The target is a protein from Nocardiaceae that contains a colicin D immunity protein domain. The site is a largely helical face, where hydrophobic side chains sit among acidic ones beside an acidic loop. The binder is an antibody Fv. All the structures and outcomes here come from prediction, and none from measurement.

Target sequence: MTKHQISVEAMLSQYRELIEAFVQEEISADDFETNFIRIFTNDKSQMPGSEFIILENLFFDVGDYVSDPVLRDSPEDLSGEQLRERAAVTYSKLFGLE

Starting Fv: VH: QVQLQQSDAELVKPGASVKISCKASGYTLTKKALHWVKQKPEQGLEWIGYINPKYDVAKYNEKFKGKATLTADKSSSTAYMQLNSLTSEDSAVYFCKMHKPGYWGQGTTLTVSS VL: DIVMTQSQKFMSTSLGNRVSVTCKASQNIEDSVAWFQQKPGQSPKTLIYSASNRHSGVPDRFTGSGSGTDFTLTINNVQSEDLAEYFCQQDYLFPWTFGGGTKLEIK

The predicted pose of the binder on its target:
Amino acid sequence: MTKHQISVEAMLSQYRELIEAFVQEEISADDFETNFIRIFTNDKSQMPGSEFIILENLFFDVGDYVSDPVLRDSPEDLSGEQLRERAAVTYSKLFGLE
Amino acid sequence: QVQLQQSDAELVKPGASVKISCKASGYTLTKKALHWVKQKPEQGLEWIGYINPKYDVAKYNEKFKGKATLTADKSSSTAYMQLNSLTSEDSAVYFCKMHKPGYWGQGTTLTVSS
Amino acid sequence: DIVMTQSQKFMSTSLGNRVSVTCKASQNIEDSVAWFQQKPGQSPKTLIYSASNRHSGVPDRFTGSGSGTDFTLTINNVQSEDLAEYFCQQDYLFPWTFGGGTKLEIK
Repeated sequence: MTKHQISVEAMLSQYRELIEAFVQEEISADDFETNFIRIFTNDKSQMPGSEFIILENLFFDVGDYVSDPVLRDSPEDLSGEQLRERAAVTYSKLFGLE
Repeated sequence: QVQLQQSDAELVKPGASVKISCKASGYTLTKKALHWVKQKPEQGLEWIGYINPKYDVAKYNEKFKGKATLTADKSSSTAYMQLNSLTSEDSAVYFCKMHKPGYWGQGTTLTVSS
Repeated sequence: DIVMTQSQKFMSTSLGNRVSVTCKASQNIEDSVAWFQQKPGQSPKTLIYSASNRHSGVPDRFTGSGSGTDFTLTINNVQSEDLAEYFCQQDYLFPWTFGGGTKLEIK
């Protein structure tokens, strides 16, 4: 592996278990939001490239998540189930090489 | 009704800084990220970056790192873009744009007179 | 960076006609394309997102199509108010990039 590939894998390793747990319904959408934002906003190992862009798109999806159904007042707002669907796509793009 | 109201046109000297505002109404500022876009006369559009006010995260096009600084003030429902060390190449119309849905501000014309 | 190419800079048509504005991406971007309309002296307005979805309030005579690398904005029954510049934008990867634009003139 190149130095770039090693750095990308180091970045991705911070997210793999969290995203997997959310996709597998082991944690709630609220817990996923809290932990994903904490990791993403404190990530010192961010590497420019397509893998980071995929994570950043998920960051935007997390931003669209609205926990309280009463407060969902826009077609762009995501439920916890919709966020999980987005996380599943993200997981497949980053880790599901089948 | 969603609206992004930008500050008035600016005429500035080279080397100065300017701060362009984008006031959000009709939605809560923190619910959506805002993008900033540059348009020069007779040229295309360039993406400058975004700010996500919900999480205080900003991301920049590499071309604009050091040139632009993006901030947001929740209490005034206003996002800002500061442009530093202005040159004639910075003369353009600047737009703020909501990430989703894609509403645009009316634009702010910046003229840097050399 | 992903390059978005609009090969026709100008198009001319008559009222009631059908026109198609094309956009080509330098790599596969799935359906991650938006289309904007900019009338003279105005800000852009979003017409289409995700290749084929109309933004709120956009007339159904505007349709978007395509996936992968080739995308088309089709305007059916062209109206006088459609005098504008049309450009595509990819939102697949940052930095977001825009096509160079296609100016539609109406005879």

Numbering runs sequentially along each chain. Binder residues carry a VH or VL label, and unlabelled residues are the target's.

At the start, VH Lys31 and VH Lys32 in CDR-H1 form salt bridges to the acidic group of Asp64, Asp73 and Asp77. From CDR-H2, VH Lys54 and VH Tyr55 reach Glu33, while VH Tyr50 hydrogen bonds to Glu56 and rests on Phe60. CDR-H3 lies against Phe60 and Glu76, and CDR-L3 covers Ile53, Glu56 and Phe60. This design is the current lead until another outranks it.

Trial 1, VH Y55T + VH K59I + VL L93Y + VL F94N, ranks worse. In the lead, VH Tyr55 hydrogen bonds to Glu33 and packs against Ile37, Phe59 and Gly63. VH Lys59 lies on Glu56, VL Leu93 on Ile53, and VL Phe94 on Glu56 and Phe60. The variant has no reliable pose. Losing two aromatic rings could be costly, but no single mutation can be blamed.

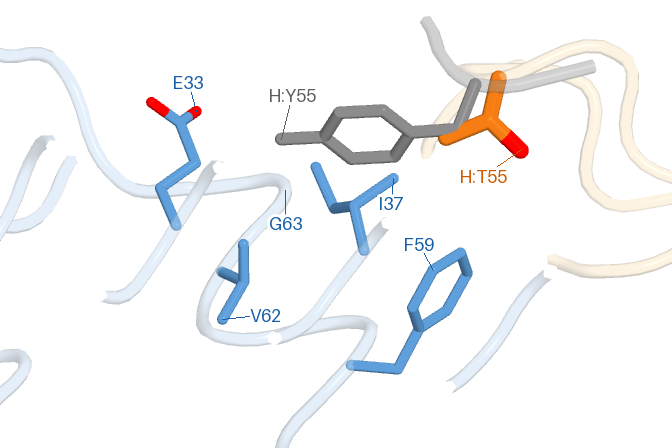
VH Y55T near Glu33, Ile37 and Phe59, with the old side chain in gray, the new one in orange and target residues in blue. In every panel, a dashed line is a polar contact in that particular model; a bond that most other predictions lack is treated as absent in the text.

In trial 2, VH Y55L ranks worse, and the complex cannot be modelled with confidence. Leucine is still hydrophobic, but it lacks both the flat ring that lies on Ile37 and Phe59 and the hydroxyl that reaches Glu33. Hydrophobicity alone seems insufficient here.

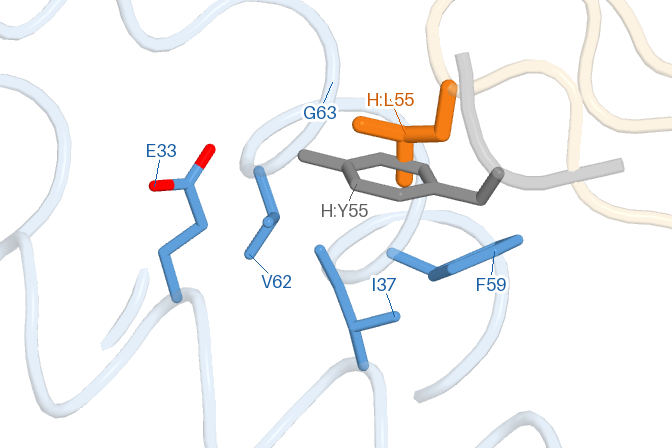
VH Y55L beside Glu33, Ile37, Phe59, Val62 and Gly63.

VL L93F, in trial 3, ranks about the same, so the lead stays. The leucine in CDR-L3 packs against Ile53, and a larger hydrophobic group brings no evident gain. The variant's pose is too uncertain to say where the ring goes.

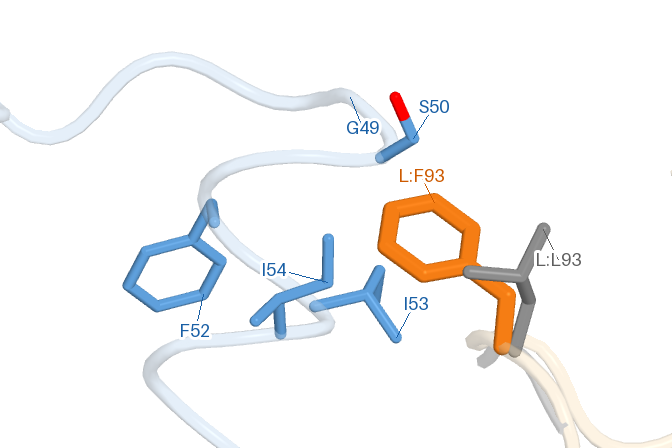
VL L93F near Phe52, Ile53 and Ile54, with the variant laid onto the earlier design's pose.

Trial 4 makes VL I29V, which ranks better and becomes the current lead. Neither side chain at this CDR-L1 position has a stable contact with the target. Elsewhere, VH Lys100 gains a salt bridge to Asp64. Trimming a methyl group may subtly change how the Fv sits, but local contacts do not explain the gain.

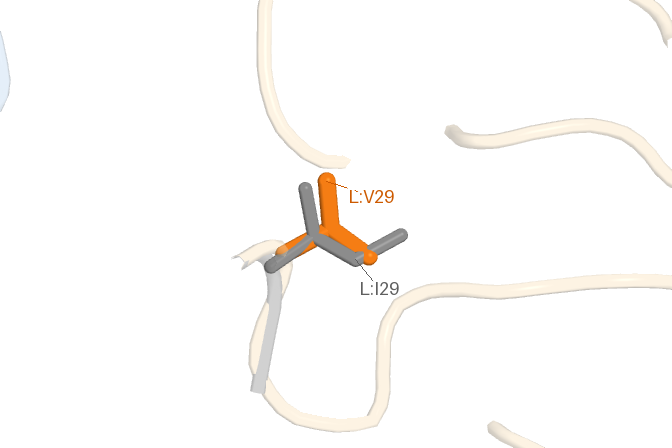
VL I29V, with the old binder laid onto the new pose and no target residue close enough to draw.

The combination in trial 5, VH K54R + VH Y55Q + VL Y92L + VL F94N, ranks far worse and yields no trustworthy pose. In the lead, VH Lys54 pairs with Glu33 and hydrogen bonds to the Tyr65 backbone, and VL Tyr92 packs on Ile53. The rings of VH Tyr55 and VL Phe94 go as well. Glutamine can hydrogen bond but offers no aromatic face, and the combined loss of packing is a plausible cause.

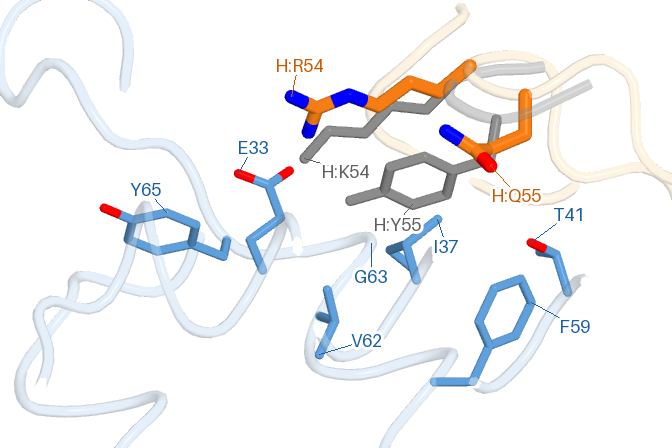
VH Y55Q + VH K54R near Glu33, Ile37, Phe59 and Tyr65, with the variant laid onto the earlier design's pose.

With VH K100N + VL L93A, trial 6 ranks better, and both mutations are carried forward. VH Lys100 in CDR-H3 pairs with Asp64 but also brings its positive charge close to Arg86. Asparagine holds Asp64 through a hydrogen bond and still packs on Glu76, without that like-charge encounter. VL Ala93 keeps the Ile53 contact despite its size. Relief of repulsion is a reasonable inference, though either mutation could be responsible.

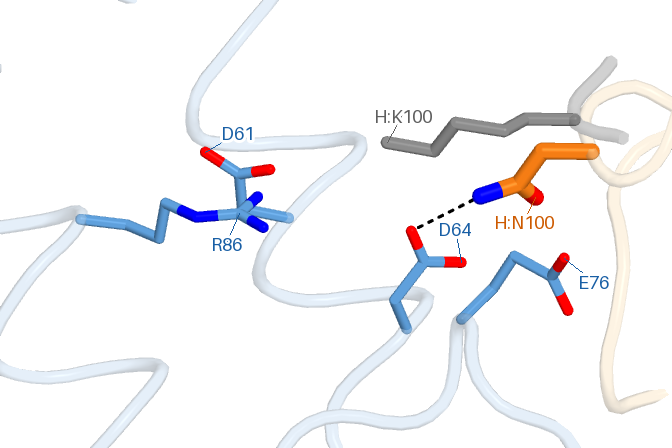
VH K100N among Asp61, Asp64, Glu76 and Arg86.

Trial 7, VH K54R + VH P101I, ranks far worse. The lead uses VH Lys54 to bind Glu33 and the Tyr65 backbone, and VH Pro101 to pack on Glu76. The variant gives no dependable pose. Arginine keeps the charge with a bulkier tip, while replacing proline frees the backbone of a short CDR-H3. This trial cannot separate the two effects.

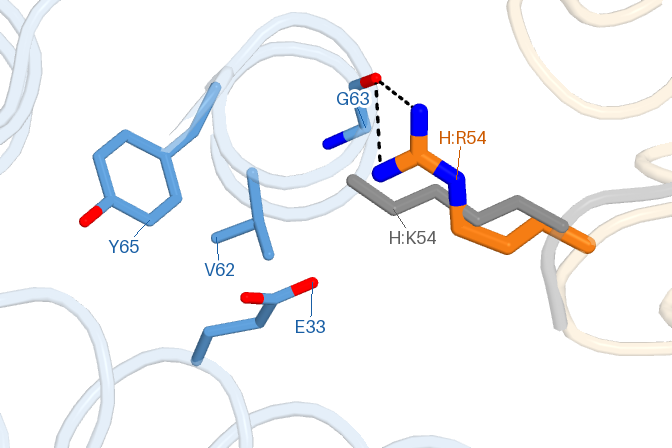
VH K54R beside Glu33, Val62, Gly63 and Tyr65.

VH Y55P + VL Y92N ranks far worse in trial 8, with no convincing placement on the target. VL Tyr92 only grazes Ile53 and Asn57 in this lead, whereas VH Tyr55 has its Glu33 hydrogen bond and hydrophobic packing to lose. Proline could also distort CDR-H2, making the VH mutation the likelier culprit, though it is not isolated.

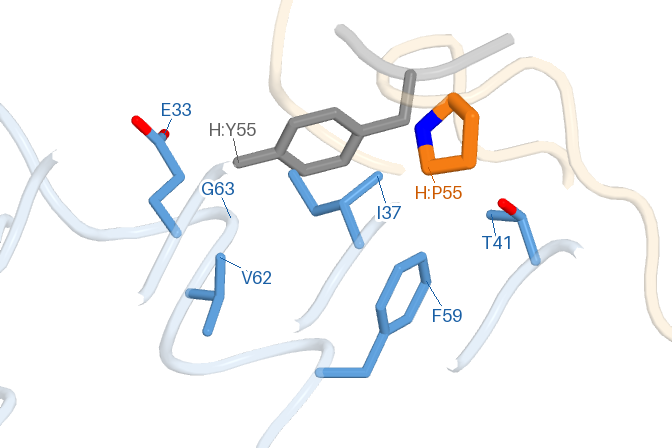
VH Y55P near Glu33, Ile37, Thr41 and Phe59.

Trial 9 is VH Y55S alone, and it ranks far worse, again without a reliable pose. Serine keeps a hydroxyl, but probably too near the backbone to reach Glu33, and it has little to lay against Ile37 and Phe59. Together with the leucine result, this suggests the site wants tyrosine's combination of reach, ring and polar tip.

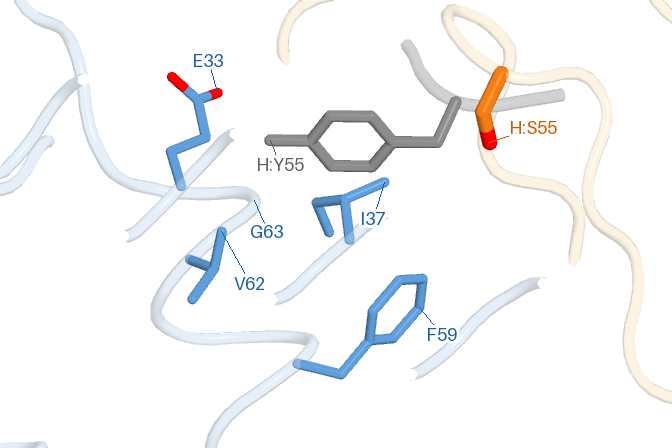
VH Y55S near Glu33, Ile37 and Phe59, with the variant laid onto the earlier design's pose.

In trial 10, VH N52F ranks better and takes over as the current lead. The asparagine in CDR-H2 only brushes Phe59, while phenylalanine packs against Phe59, Phe60 and Gly63. Glycine has no side chain, so it leaves room on the helix for a ring, and covering that patch probably explains the gain. VH Lys32 also picks up a salt bridge to Glu76. In exchange, VH Ala33 leaves Phe60, and hydrogen bonds are lost from VH Tyr50 to Glu56 and from VH Lys31 to the Leu71 backbone.

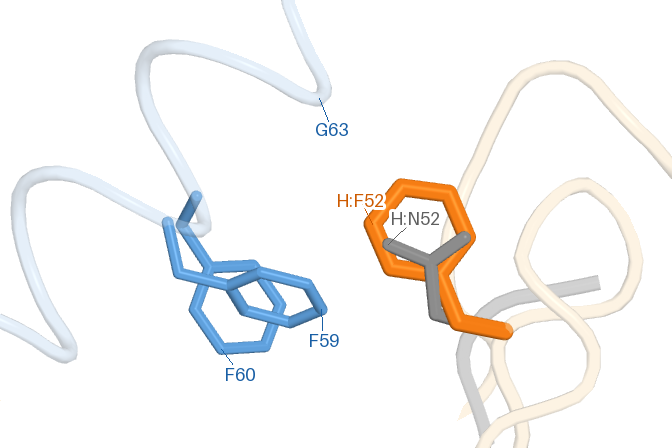
VH N52F with Phe59, Phe60 and Gly63.

Trial 11 combines VH Y55F + VH N100K + VL F94S + VL W96F and ranks far worse. VH Phe55 keeps the hydrophobic packing but cannot hydrogen bond to Glu33. VH Lys100 loses the asparagine's bond to Asp64 and just skims Glu76. VL Ser94 gives up Phe60 and scarcely meets Glu56, while VL Phe96 adds only a glancing contact with Phe60. Several interactions disappear together, so the cost cannot be apportioned.

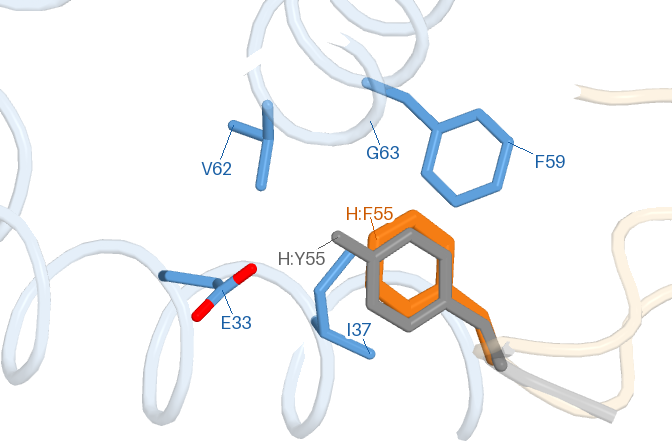
VH Y55F beside Glu33, Ile37, Phe59, Val62 and Gly63.

For trial 12, VH N100S + VL F94T ranks worse. Serine preserves the asparagine's Asp64 hydrogen bond and Glu76 packing. Threonine hydrogen bonds to Glu56, but no longer packs on Glu56 and Phe60 as the ring does. That trade looks the likelier cause, although the loop contacts also shift, with VH Lys32 and VH Pro101 both losing Glu76.

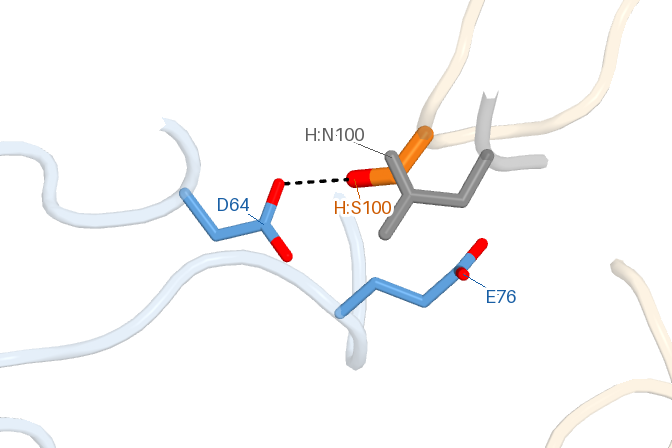
VH N100S with Asp64 and Glu76.

Trial 13, VL Y92I, ranks worse. The tyrosine packs on Ile53 in the current lead, and the isoleucine variant replaces that contact with a backbone hydrogen bond to Asn57. VH Ala33 also returns to Phe60. Neither gain seems to repay the loss of the ring's longer reach.

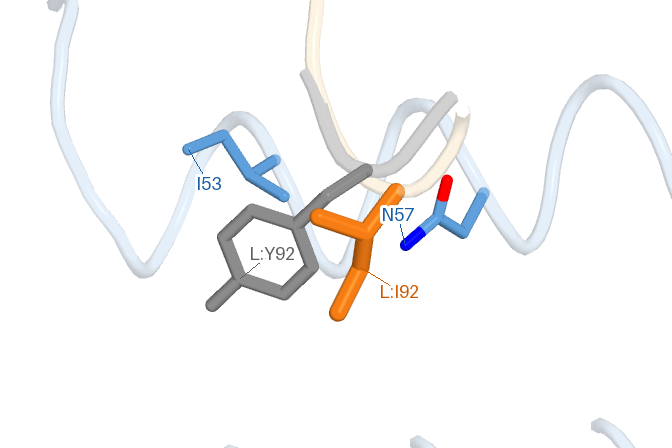
VL Y92I near Ile53 and Asn57.

VH T28D ranks about the same in trial 14 and is not kept. Neither residue at this CDR-H1 position engages the target consistently. Elsewhere, VL Tyr49 gains Glu76 as VH Lys32 and VH Pro101 lose it, with no apparent net effect.

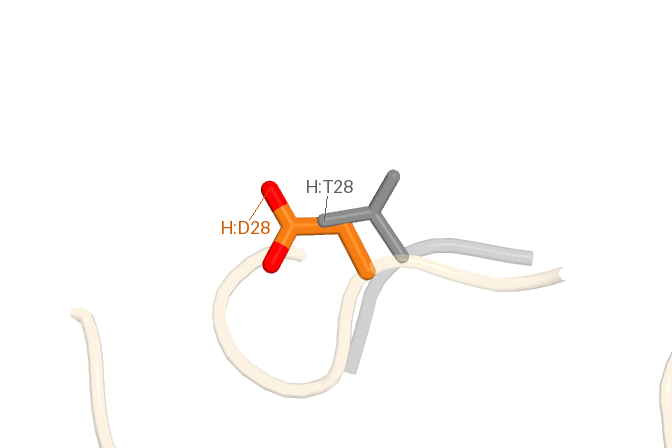
VH T28D, with no target residue close enough to draw.

In trial 15, VH Y50R ranks far worse, and no pose can be trusted. The tyrosine packs on Phe60. Arginine might seem suited to an acidic target, but here it would put a flexible, charged group against a hydrophobic patch, where burying a charge is likely to be costly.

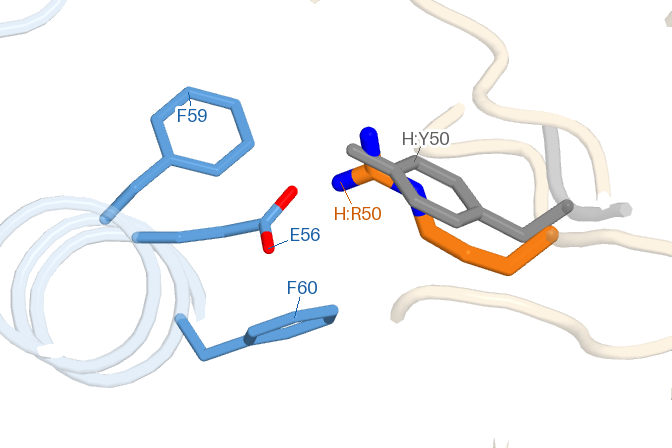
VH Y50R near Glu56, Phe59 and Phe60.

Trial 16 makes VH K54R by itself, which ranks about the same and leaves the lead in place. The lysine's salt bridge to Glu33 gives way to marginal contacts with Glu33, Gly63 and Tyr65, while VH Val57 gains packing on Phe59. This tolerance points toward VH P101I as the problem in trial 7, although the background has changed since then.

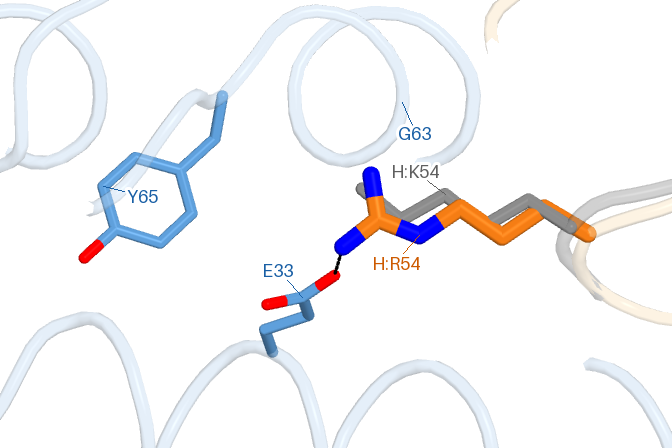
VH K54R with Glu33, Gly63 and Tyr65.

Trial 17, VH T28D + VL S32K + VL D91Y + VL W96Y, ranks better and becomes the current lead. None of the old residues has a lasting target contact, and VH Asp28 still has none. VL Tyr91 lightly touches Asn57, VL Tyr96 grazes Phe60, and VL Lys32 comes near the like-charged Arg86. Elsewhere, VH Tyr50 and VH Val57 gain packing on Phe59, and VH Asn100 on Asp64. VH Lys32 loses its bridges to Asp64 and Glu76, and VH Phe52 loses Phe60. These mixed contacts give no clear explanation. VH T28D is neutral alone, so the VL mutations probably contribute, perhaps by making that chain less negative toward an acidic target.

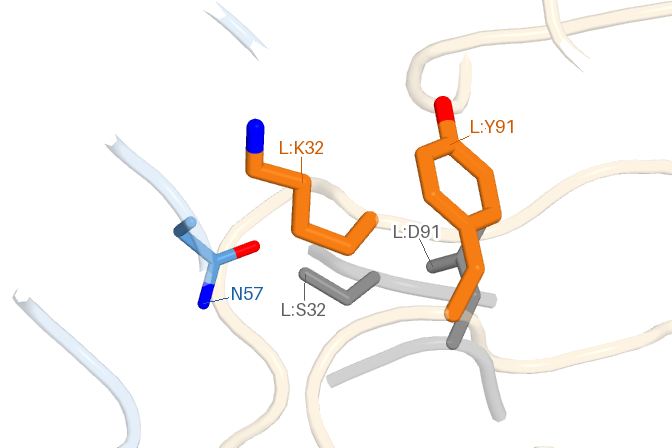
VL S32K + VL D91Y near Asn57.

That design is the overall best, ranking far better than the start with a confidently predicted interface. It carries VH T28D + VH N52F + VH K100N and VL I29V + VL S32K + VL D91Y + VL L93A + VL W96Y.

Final Fv: VH: QVQLQQSDAELVKPGASVKISCKASGYDLTKKALHWVKQKPEQGLEWIGYIFPKYDVAKYNEKFKGKATLTADKSSSTAYMQLNSLTSEDSAVYFCKMHNPGYWGQGTTLTVSS VL: DIVMTQSQKFMSTSLGNRVSVTCKASQNVEDKVAWFQQKPGQSPKTLIYSASNRHSGVPDRFTGSGSGTDFTLTINNVQSEDLAEYFCQQYYAFPYTFGGGTKLEIK

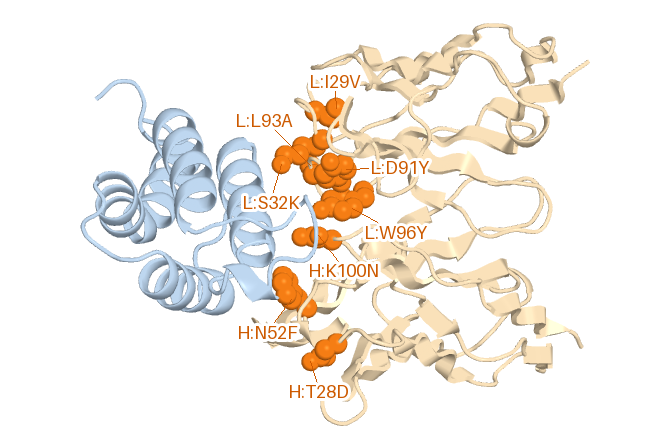
The whole final complex, with the target in pale blue, the binder in pale orange and side chains that differ from the start as orange spheres.

For this target, the predictions favor aromatic cover over Phe59, Phe60 and Gly63, supplied by VH Tyr50, VH Phe52 and VL Phe94 with help from VH Ala33, VH Val57 and VH His99. They favor tyrosine at VH 55, where the ring packs on Ile37 and Phe59 and the hydroxyl reaches Glu33. At Ile53 they prefer VL Tyr92 to isoleucine, while alanine suffices at VL 93.

Around that core, the best model pairs VH Lys32 with Asp77, VH Lys54 with Glu33, VH Lys59 with Glu56 and VL Glu30 with Lys93. A neutral hydrogen bonder appears to suit VH 100, where asparagine reaches Asp64, Ser74 and Asp77, and the neighboring VH Pro101 seems worth keeping. The predictions argue against shrinking VH Tyr55 or putting arginine at VH 50. Small polar residues at VL 94 also look unfavorable, though they appear only in combinations. Positive charge near Arg86 is a milder concern, since the best design tolerates it at VL Lys32.